# Mutating a minibinder against ribonuclease HIII

The starting design is a 63-residue minibinder modelled against ribonuclease HIII from Planctomycetia. Structures and outcomes here are computed rather than measured, with the effect of each change inferred from how well the predicted interface scores.

Target sequence: MPWVVGIDEAGYGPNLGPLVQAAVALHLPDDDPAGWDALKAVVRRAHEPADGRLLIDDSKKVYTAGGLAALERGVYPVFGCIPNVLGRFLDHTVPTDVADDLRAEPWFDPAQSLPALLEAGELEASAATWLRSMDVLQTNTWCGQAILTPATRFNRVVDAAGSKAAALAHGLVSLMPFHLTIGRRGVYCYPDAPVLFLCDKLGGRNFYASIVQQAFPDGWVVVEKEGAAESRYRVEGLDRPVSISFRPRADGDSVAVALASMLAKYLREVCMLQFNRFWATHVPGLAPTAGYPNDAKRYYDAIRPAMQKLGLAPDQVWRKR

Starting design: DKKERIIRMIADYVEFVYGLDGLYKDFVRQIKEIKESDLSPEEKLKAMKKAAKDHGLILIFPV

Folding the sequences together gives this model.
Amino acid sequence: MPWVVGIDEAGYGPNLGPLVQAAVALHLPDDDPAGWDALKAVVRRAHEPADGRLLIDDSKKVYTAGGLAALERGVYPVFGCIPNVLGRFLDHTVPTDVADDLRAEPWFDPAQSLPALLEAGELEASAATWLRSMDVLQTNTWCGQAILTPATRFNRVVDAAGSKAAALAHGLVSLMPFHLTIGRRGVYCYPDAPVLFLCDKLGGRNFYASIVQQAFPDGWVVVEKEGAAESRYRVEGLDRPVSISFRPRADGDSVAVALASMLAKYLREVCMLQFNRFWATHVPGLAPTAGYPNDAKRYYDAIRPAMQKLGLAPDQVWRKR
Amino acid sequence: DKKERIIRMIADYVEFVYGLDGLYKDFVRQIKEIKESDLSPEEKLKAMKKAAKDHGLILIFPV
Repeated sequence: MPWVVGIDEAGYGPNLGPLVQAAVALHLPDDDPAGWDALKAVVRRAHEPADGRLLIDDSKKVYTAGGLAALERGVYPVFGCIPNVLGRFLDHTVPTDVADDLRAEPWFDPAQSLPALLEAGELEASAATWLRSMDVLQTNTWCGQAILTPATRFNRVVDAAGSKAAALAHGLVSLMPFHLTIGRRGVYCYPDAPVLFLCDKLGGRNFYASIVQQAFPDGWVVVEKEGAAESRYRVEGLDRPVSISFRPRADGDSVAVALASMLAKYLREVCMLQFNRFWATHVPGLAPTAGYPNDAKRYYDAIRPAMQKLGLAPDQVWRKR
Repeated sequence: DKKERIIRMIADYVEFVYGLDGLYKDFVRQIKEIKESDLSPEEKLKAMKKAAKDHGLILIFPV
């Protein structure tokens, strides 16, 4: 029974707010690494009727269906026990240098309550629904991790590498060592369990061997397939089998990737709430932004005088390219 | 019964997620102590929710 680790991102295209990449690990049957059939009594996709099951799908579909509340209803039951404020969540889930970069932002509020929208009591029915998955999976083990790349960190990576695609690659290299965390925790229940990473492709890229080798420096990368439909790798010489697959729209291929999509979008939305709240106090009448290029210039031009007054450089706010 | 299974699930989940995080070492220990205590299953669930709250966590399990 493998650990299936879904990886996805939110906020790659915007000029404002962080890039967020998330990993969600589920222990899934060997014959259903996608998890949709194993979880069909508990989980529904957006195209299925609303019937009391948990809505888990690509974050765009979930957000269209029910906004931030729908993201919280899908994400929080899977975690089961979470830090009650953003600052403690980040201390648990991101590397120290990432947490430091986030805390240096003047709009960062570590006291932001989590869940950001729903009360814990409003999540109890969703949690009860998710708990039935443990009868099917015969395990109660799942976990998540995230990397948040704020503007200052994003711009450092882009300046060093000459492209913004490098920011996605750096985040993947940071997330894939998560197999070590799963492997250590799996020693208690599943000491030899294989780990399968399922990832969306990074734009039109087909060749990931260098990223995989950077993420697993103690292993030997074996290329199994590289192409538009899938790029697939195996890492030899580790303490357990590790495999990585890159596909277009991988969220449709696995519950784990869909949950990672939802976690990444959720954390970005929480960050954007803080970002918009901060600038609204400095620029009267400022309409909020999602940070995408078709609105980012309006917002940035409006805040620029306040940035100068606060001593903020453009590269602390505006993501290059 | 069903509550006893939920109590084991909470303890295993907390160990899995927080057992390697030094910030939550006391929380993980306290959950284990509650699981192994003489309390009724209902009292154990209430004590586990309180322990989570005392450590700045929200335990999202039905009671």

The binder's short strand pairs with the target's strand at C81–P83, with backbone hydrogen bonds from binder G56, I58 and I60 to target N84, I82 and G80. Binder Y18, F27, L57 and L59 gather around target C81, while the tail residues F61 and P62 rest against the target helix bearing L131. The binder's first helix runs from a salt bridge between R5 and target D135 to F16, which lies by target W3 and W142. Throughout, W3 and residues numbered above 63 belong to the target, and all others to the binder.

1. M9L/F16Y/H55N/I60V leaves the prediction about level with the starting design, which is retained. L9 takes over the contact with target M134, and V60 keeps the backbone bond to G80 but no longer reaches L123. Y16 holds only C143 of its former neighbors, and N55 loses the bond to R88, suggesting that these lost contacts are dispensable.

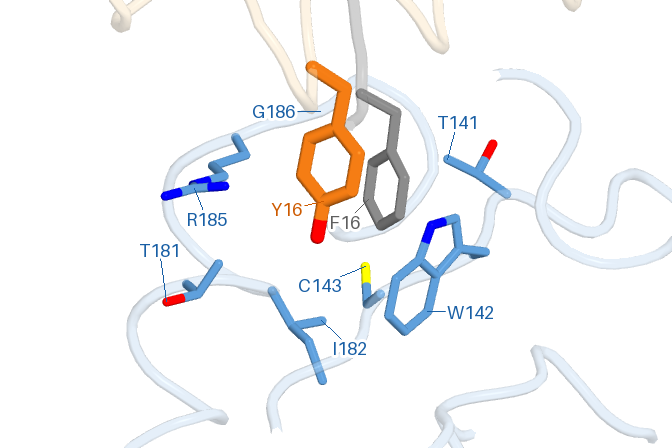
F16Y near target W142, C143 and R185, with the old side chain gray, the new one orange and target residues blue. These views use one predicted model apiece and draw its polar contacts as dashes; the text goes by what most predictions agree on, which may be fewer bonds.

2. F16Y/L20I/Y24F/L59E is predicted to bind more weakly. The model cannot place this variant reliably, so its contacts are unknown. One plausible cause is E59, which brings a charge to where leucine lay against target C81; carboxylates are costly to remove from water.

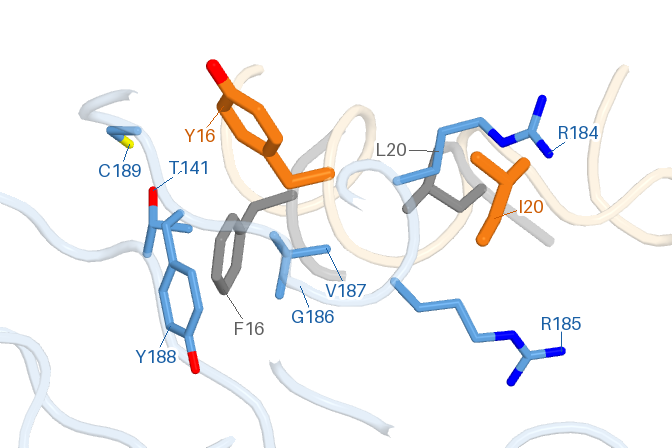
F16Y and L20I beside target R184 through C189.

3. Y13Q/L59F/I60K comes out behind in the prediction. Q13 exchanges the ring's contacts with target F79–C81 and W142 for a hydrogen bond to the T141 backbone. The bulkier F59 only grazes C81, and K60 still lies against Y76 and L123 but loses its backbone bond to G80. A loosened strand pairing may explain the decline.

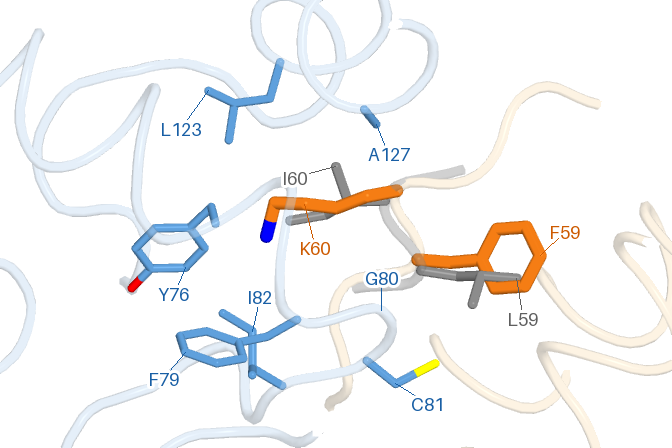
I60K and L59F with target Y76, G80, C81 and L123.

4. With Y13V/E15S/G56R, the modelled interaction is essentially unchanged, and the starting design stays. V13 gives up the hydrogen bond to target F79 and most of the ring's packing, so tyrosine seems unnecessary here. S15 replaces a residue that made little contact, and R56 preserves the bond to N84, which uses only backbone atoms.

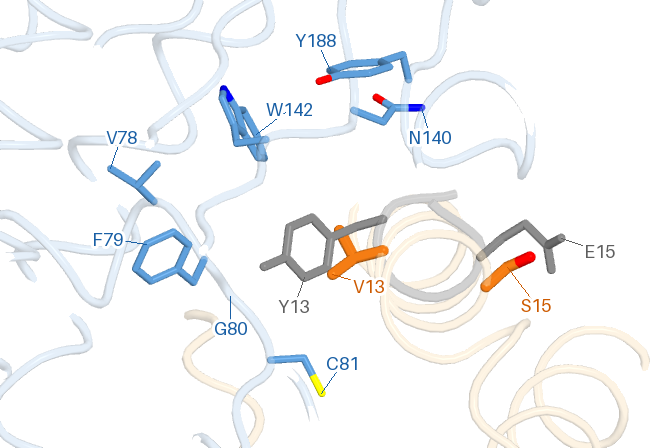
Y13V and E15S with target F79, C81, W142 and Y188.

5. D12E/E15Q/I58E/L59D is far inferior by the score, and no dependable binding geometry emerges. D12 and E15 were peripheral, whereas I58 and L59 lay in the paired strand, against target N84 and C81. Replacing those adjacent hydrophobic residues with acids is the likelier cause, especially as aspartate is poorly suited to strands.

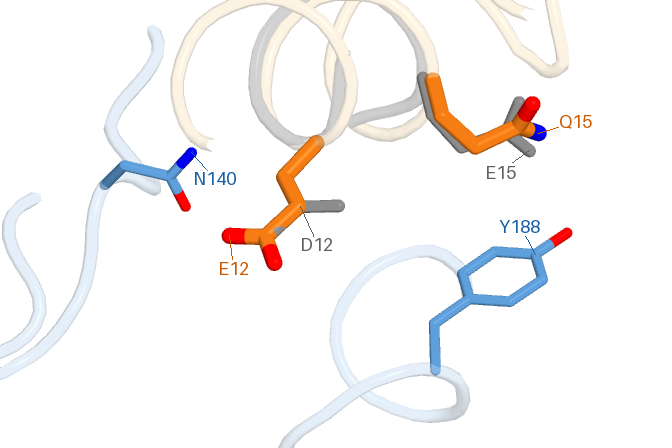
D12E and E15Q near target N140 and Y188, with the variant laid onto the earlier design's pose.

6. F16Y/H55N/I58T/I60L scores much like the starting design and is not adopted. Y16 shifts toward target V187 and Y190, and N55 only brushes R88. T58 loses its packing with N84, while L60 adds A120 to its neighbors. Both keep their backbone bonds, which may be why the strand and adjoining loop accept them.

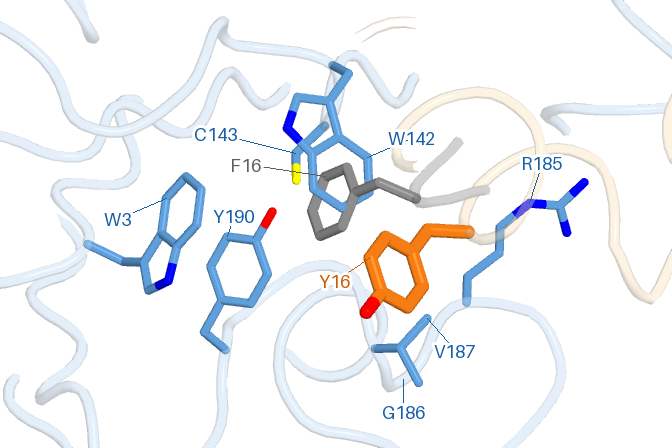
F16Y among target W3, W142, V187 and Y190.

7. D21T/F61A/P62F is expected to reduce affinity. T21 loses the hydrogen bond to target H92, and A61 is too small to cover G80 and L131. F62 takes up those two contacts, but the proline's contacts with A127 and A128 disappear. Moving the ring one position along apparently fails to offset the combined losses.

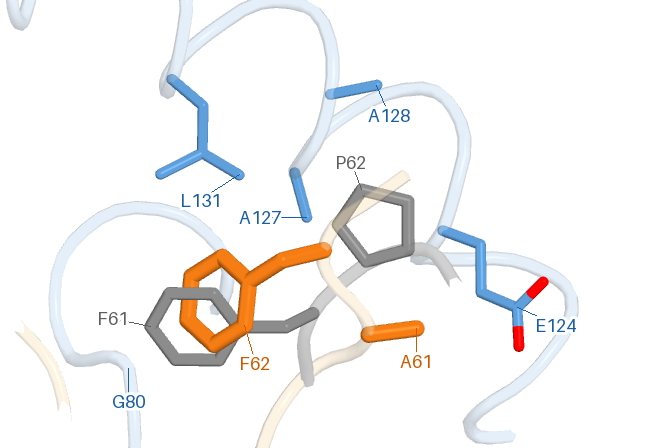
P62F and F61A beside target G80, A127, A128 and L131.

8. R5K/L57F/I60L makes little difference to the prediction, and the starting design again stands. K5 lies against target M134 without the salt bridge to D135. F57 keeps the contacts with C81–P83 and adds R88, while L60 reproduces those of isoleucine. The hydrophobic replacements seem to do much the same job as the originals.

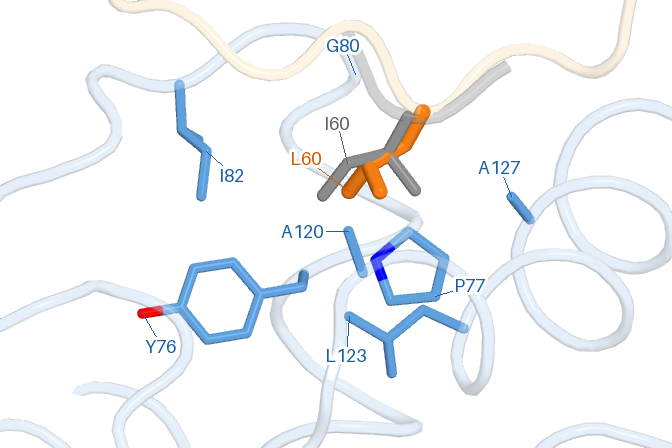
I60L among target Y76, G80, I82 and L123.

9. F16Y/L20N/L23Y comes out ahead in the prediction and becomes the best design so far. Y23 lies against target R88, where leucine made no lasting contact; an aromatic face suits arginine's flat, charged end. Y16 moves to G186, N20 releases R184, and the salt bridge to D135 passes from R5 to K2. The Y23 contact is a plausible source of the gain, but no mutation is isolated.

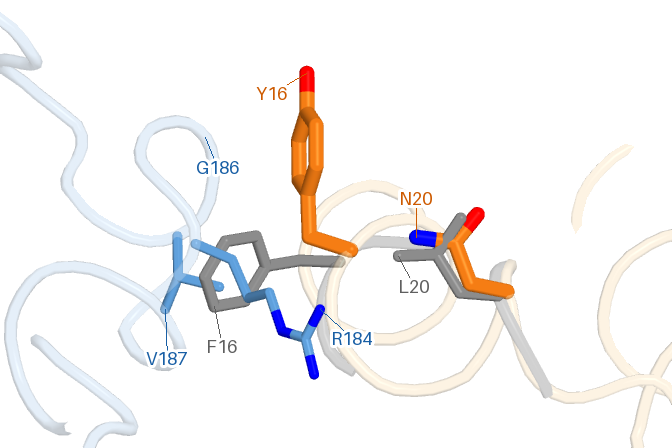
F16Y and L20N near target R184, G186 and V187, with the earlier binder laid onto the variant's pose.

10. R5Y/Y13W/Y18T, built on variant 9, is predicted to bind much more weakly. Y5 still meets target M134 but loses the backbone bonds to it and Q138. W13 packs along F79–C81 without tyrosine's hydrogen bond to C81. T18 loses both a bond to the C81 backbone and packing with C81, P83 and H92, perhaps the most damaging change.

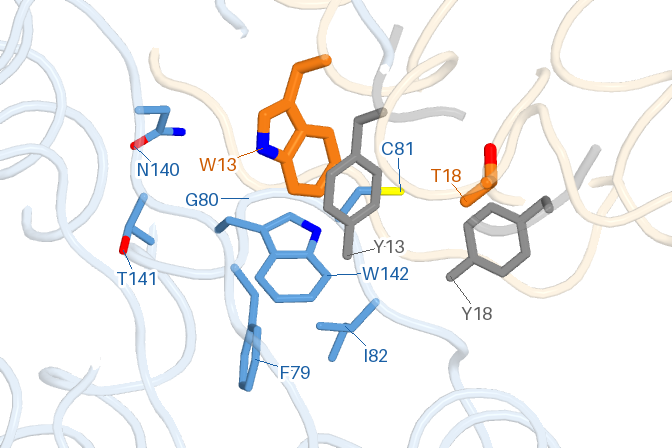
Y13W and Y18T with target F79, G80, C81 and W142.

11. With R5V/Y24M/L57Y/F61I, the modelled interaction gets far weaker, and the binder's placement is uncertain. All four original residues touched the target: R5 at M134, Y24 at R88, L57 at C81–P83, and F61 at G80 and L131. Two aromatic rings are removed and a polar hydroxyl is added at position 57, but their separate costs cannot be read.

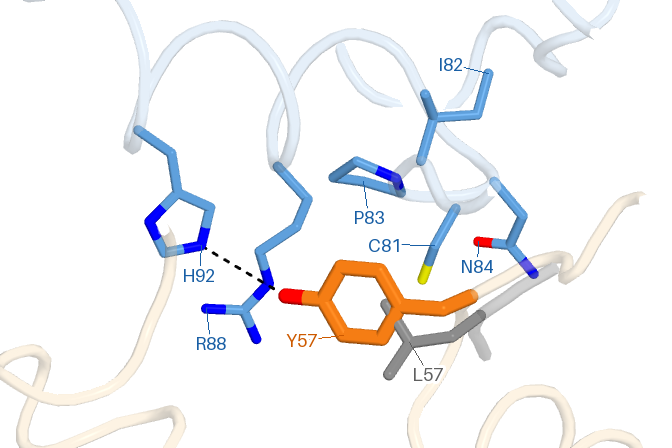
L57Y beside target C81, I82, P83 and R88.

12. R5K/Y18I/F61M is inferior by the score to variant 9. I18 makes only glancing contact with target C81 and H92, and M61 leaves G80 and L131. K5 loses arginine's hydrogen bonds, but R5K was tolerated in variant 8, so the missing rings at 18 and 61 are the stronger suspects.

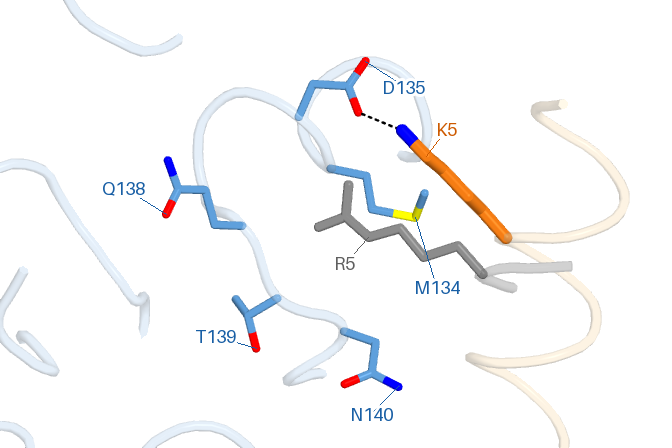
R5K near target M134, D135 and Q138.

13. L57F/I58V/F61E falls behind the best design so far in the prediction. F57 retains the contacts with target C81–P83, and V58 keeps its backbone bond to I82. E61 abandons G80 and L131 and only skims E124, another acid. Losing the ring from this nonpolar patch is the simplest explanation.

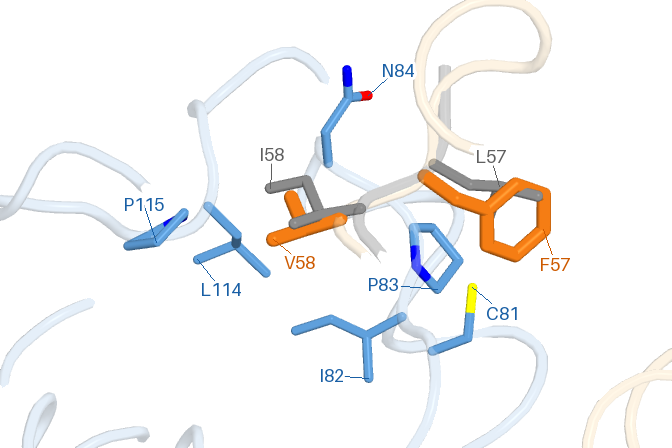
I58V and L57F with target C81, I82, N84 and P115.

14. R5N/Y13R/K49H/L57I is roughly even with variant 9 by the score and does not replace it. N5 loses contact with the target, and H49 gives up the salt bridge to E124, suggesting that these peripheral interactions contribute little. R13 bonds to the backbone of V78 and F79, possibly compensating, while I57 still covers I82 and P83.

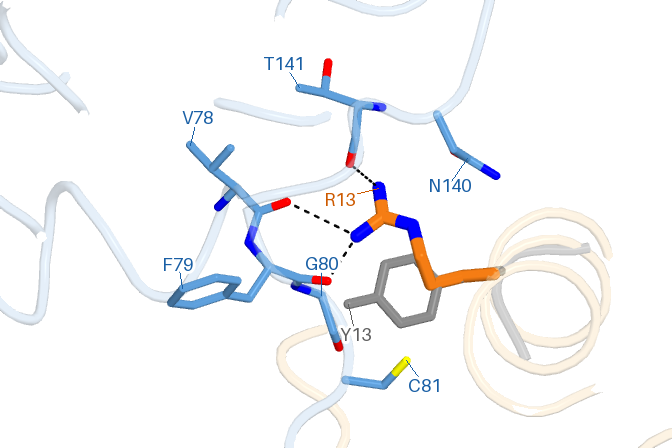
Y13R near target V78, F79 and C81, with the earlier binder laid onto the variant's pose.

15. K2G/D12E/A52G/L59D is expected to reduce affinity sharply. G2 loses the salt bridge to target D135, although R5 takes it over, and E12 only brushes N140. Neither G52 nor D59 touches C81, and glycine may also destabilize the helix at 52. Every variant with an acid at 59 has fared poorly, though always alongside other mutations.

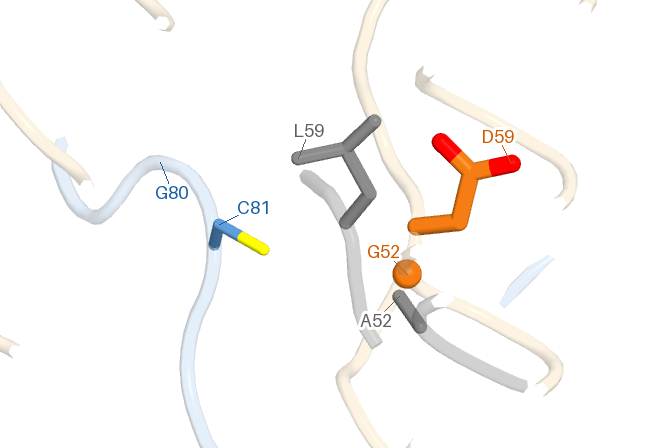
L59D and A52G beside target G80 and C81.

16. Y13L/I58T/I60V/F61Y is predicted to bind much more tightly and becomes the best design so far. Y61 keeps the ring against target G80 and L131, reaches A127, and adds a hydrogen bond to the P77 backbone. V60 sits among Y76, G80 and A127, and both it and T58 retain their backbone bonds. L13 touches the target only lightly. Since I58T and I60V appeared in level variants, the new Y61 bond is an attractive explanation, though the four mutations may cooperate.

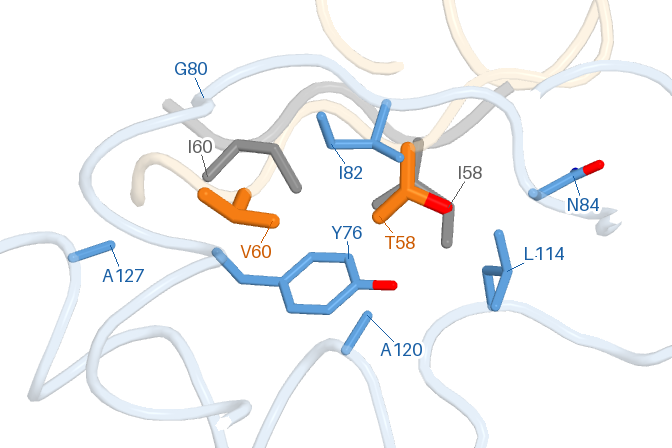
I60V and I58T with target Y76, G80, I82 and A127.

17. A11L/Y16F/N20W/Y61F weakens the modelled interaction relative to variant 16. L11 stays clear of the target, F16 returns toward T141 and C143, and W20 gains contacts with H92 and R185. F61 still covers G80 and L131 but loses the P77 bond and the A127 contact. This fits a useful role for the hydroxyl at 61 without isolating it.

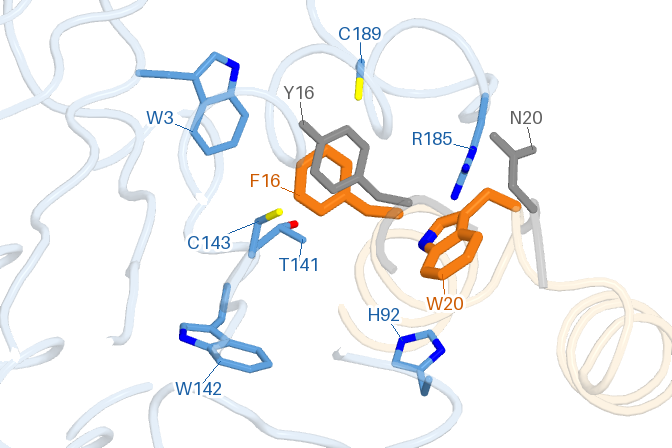
Y16F and N20W among target W3, H92, C143 and R185.

Variant 16 is the best design overall. It carries Y13L/F16Y/L20N/L23Y/I58T/I60V/F61Y, is far superior to the start by the score, and has a confidently predicted interface.

Final design: DKKERIIRMIADLVEYVYGNDGYYKDFVRQIKEIKESDLSPEEKLKAMKKAAKDHGLTLVYPV

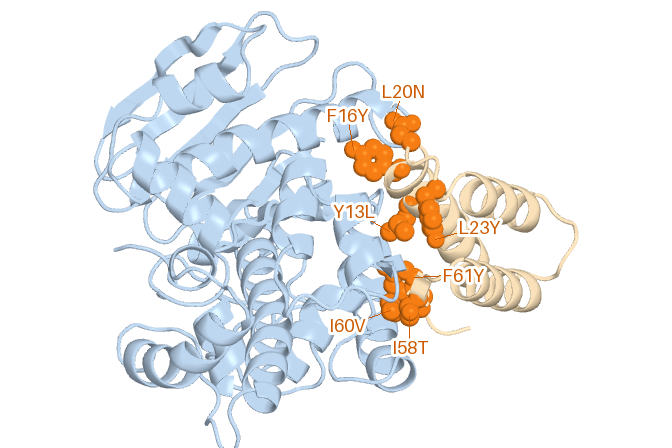
The final complex, with the target pale blue, the binder pale orange and side chains that differ from the start as orange spheres.

Against this target, the predictions favor a binder whose residues 56–60 pair by backbone bonds with target G80, I82 and N84. Around target C81 they favor hydrophobic residues at 57 and 59, with leucine the best seen at 59, and Y18 bonding to the backbone while packing against P83 and H92. Threonine or isoleucine serves at 58, and an aliphatic residue at 60, beside Y76. Position 61 appears to need an aromatic ring over G80 and L131, preferably a tyrosine that reaches P77. The best design also sets Y23 against R88, D21 against H92, Y16 against W3, and its first helix against M134.

Position 13 accepts several kinds of side chain, and the outer salt bridges seem optional. The predictions argue against charges at 58–60, especially acids at 59, and against removing the rings at 18 and 61. Because every variant combines mutations, these preferences remain inferences from recurring patterns.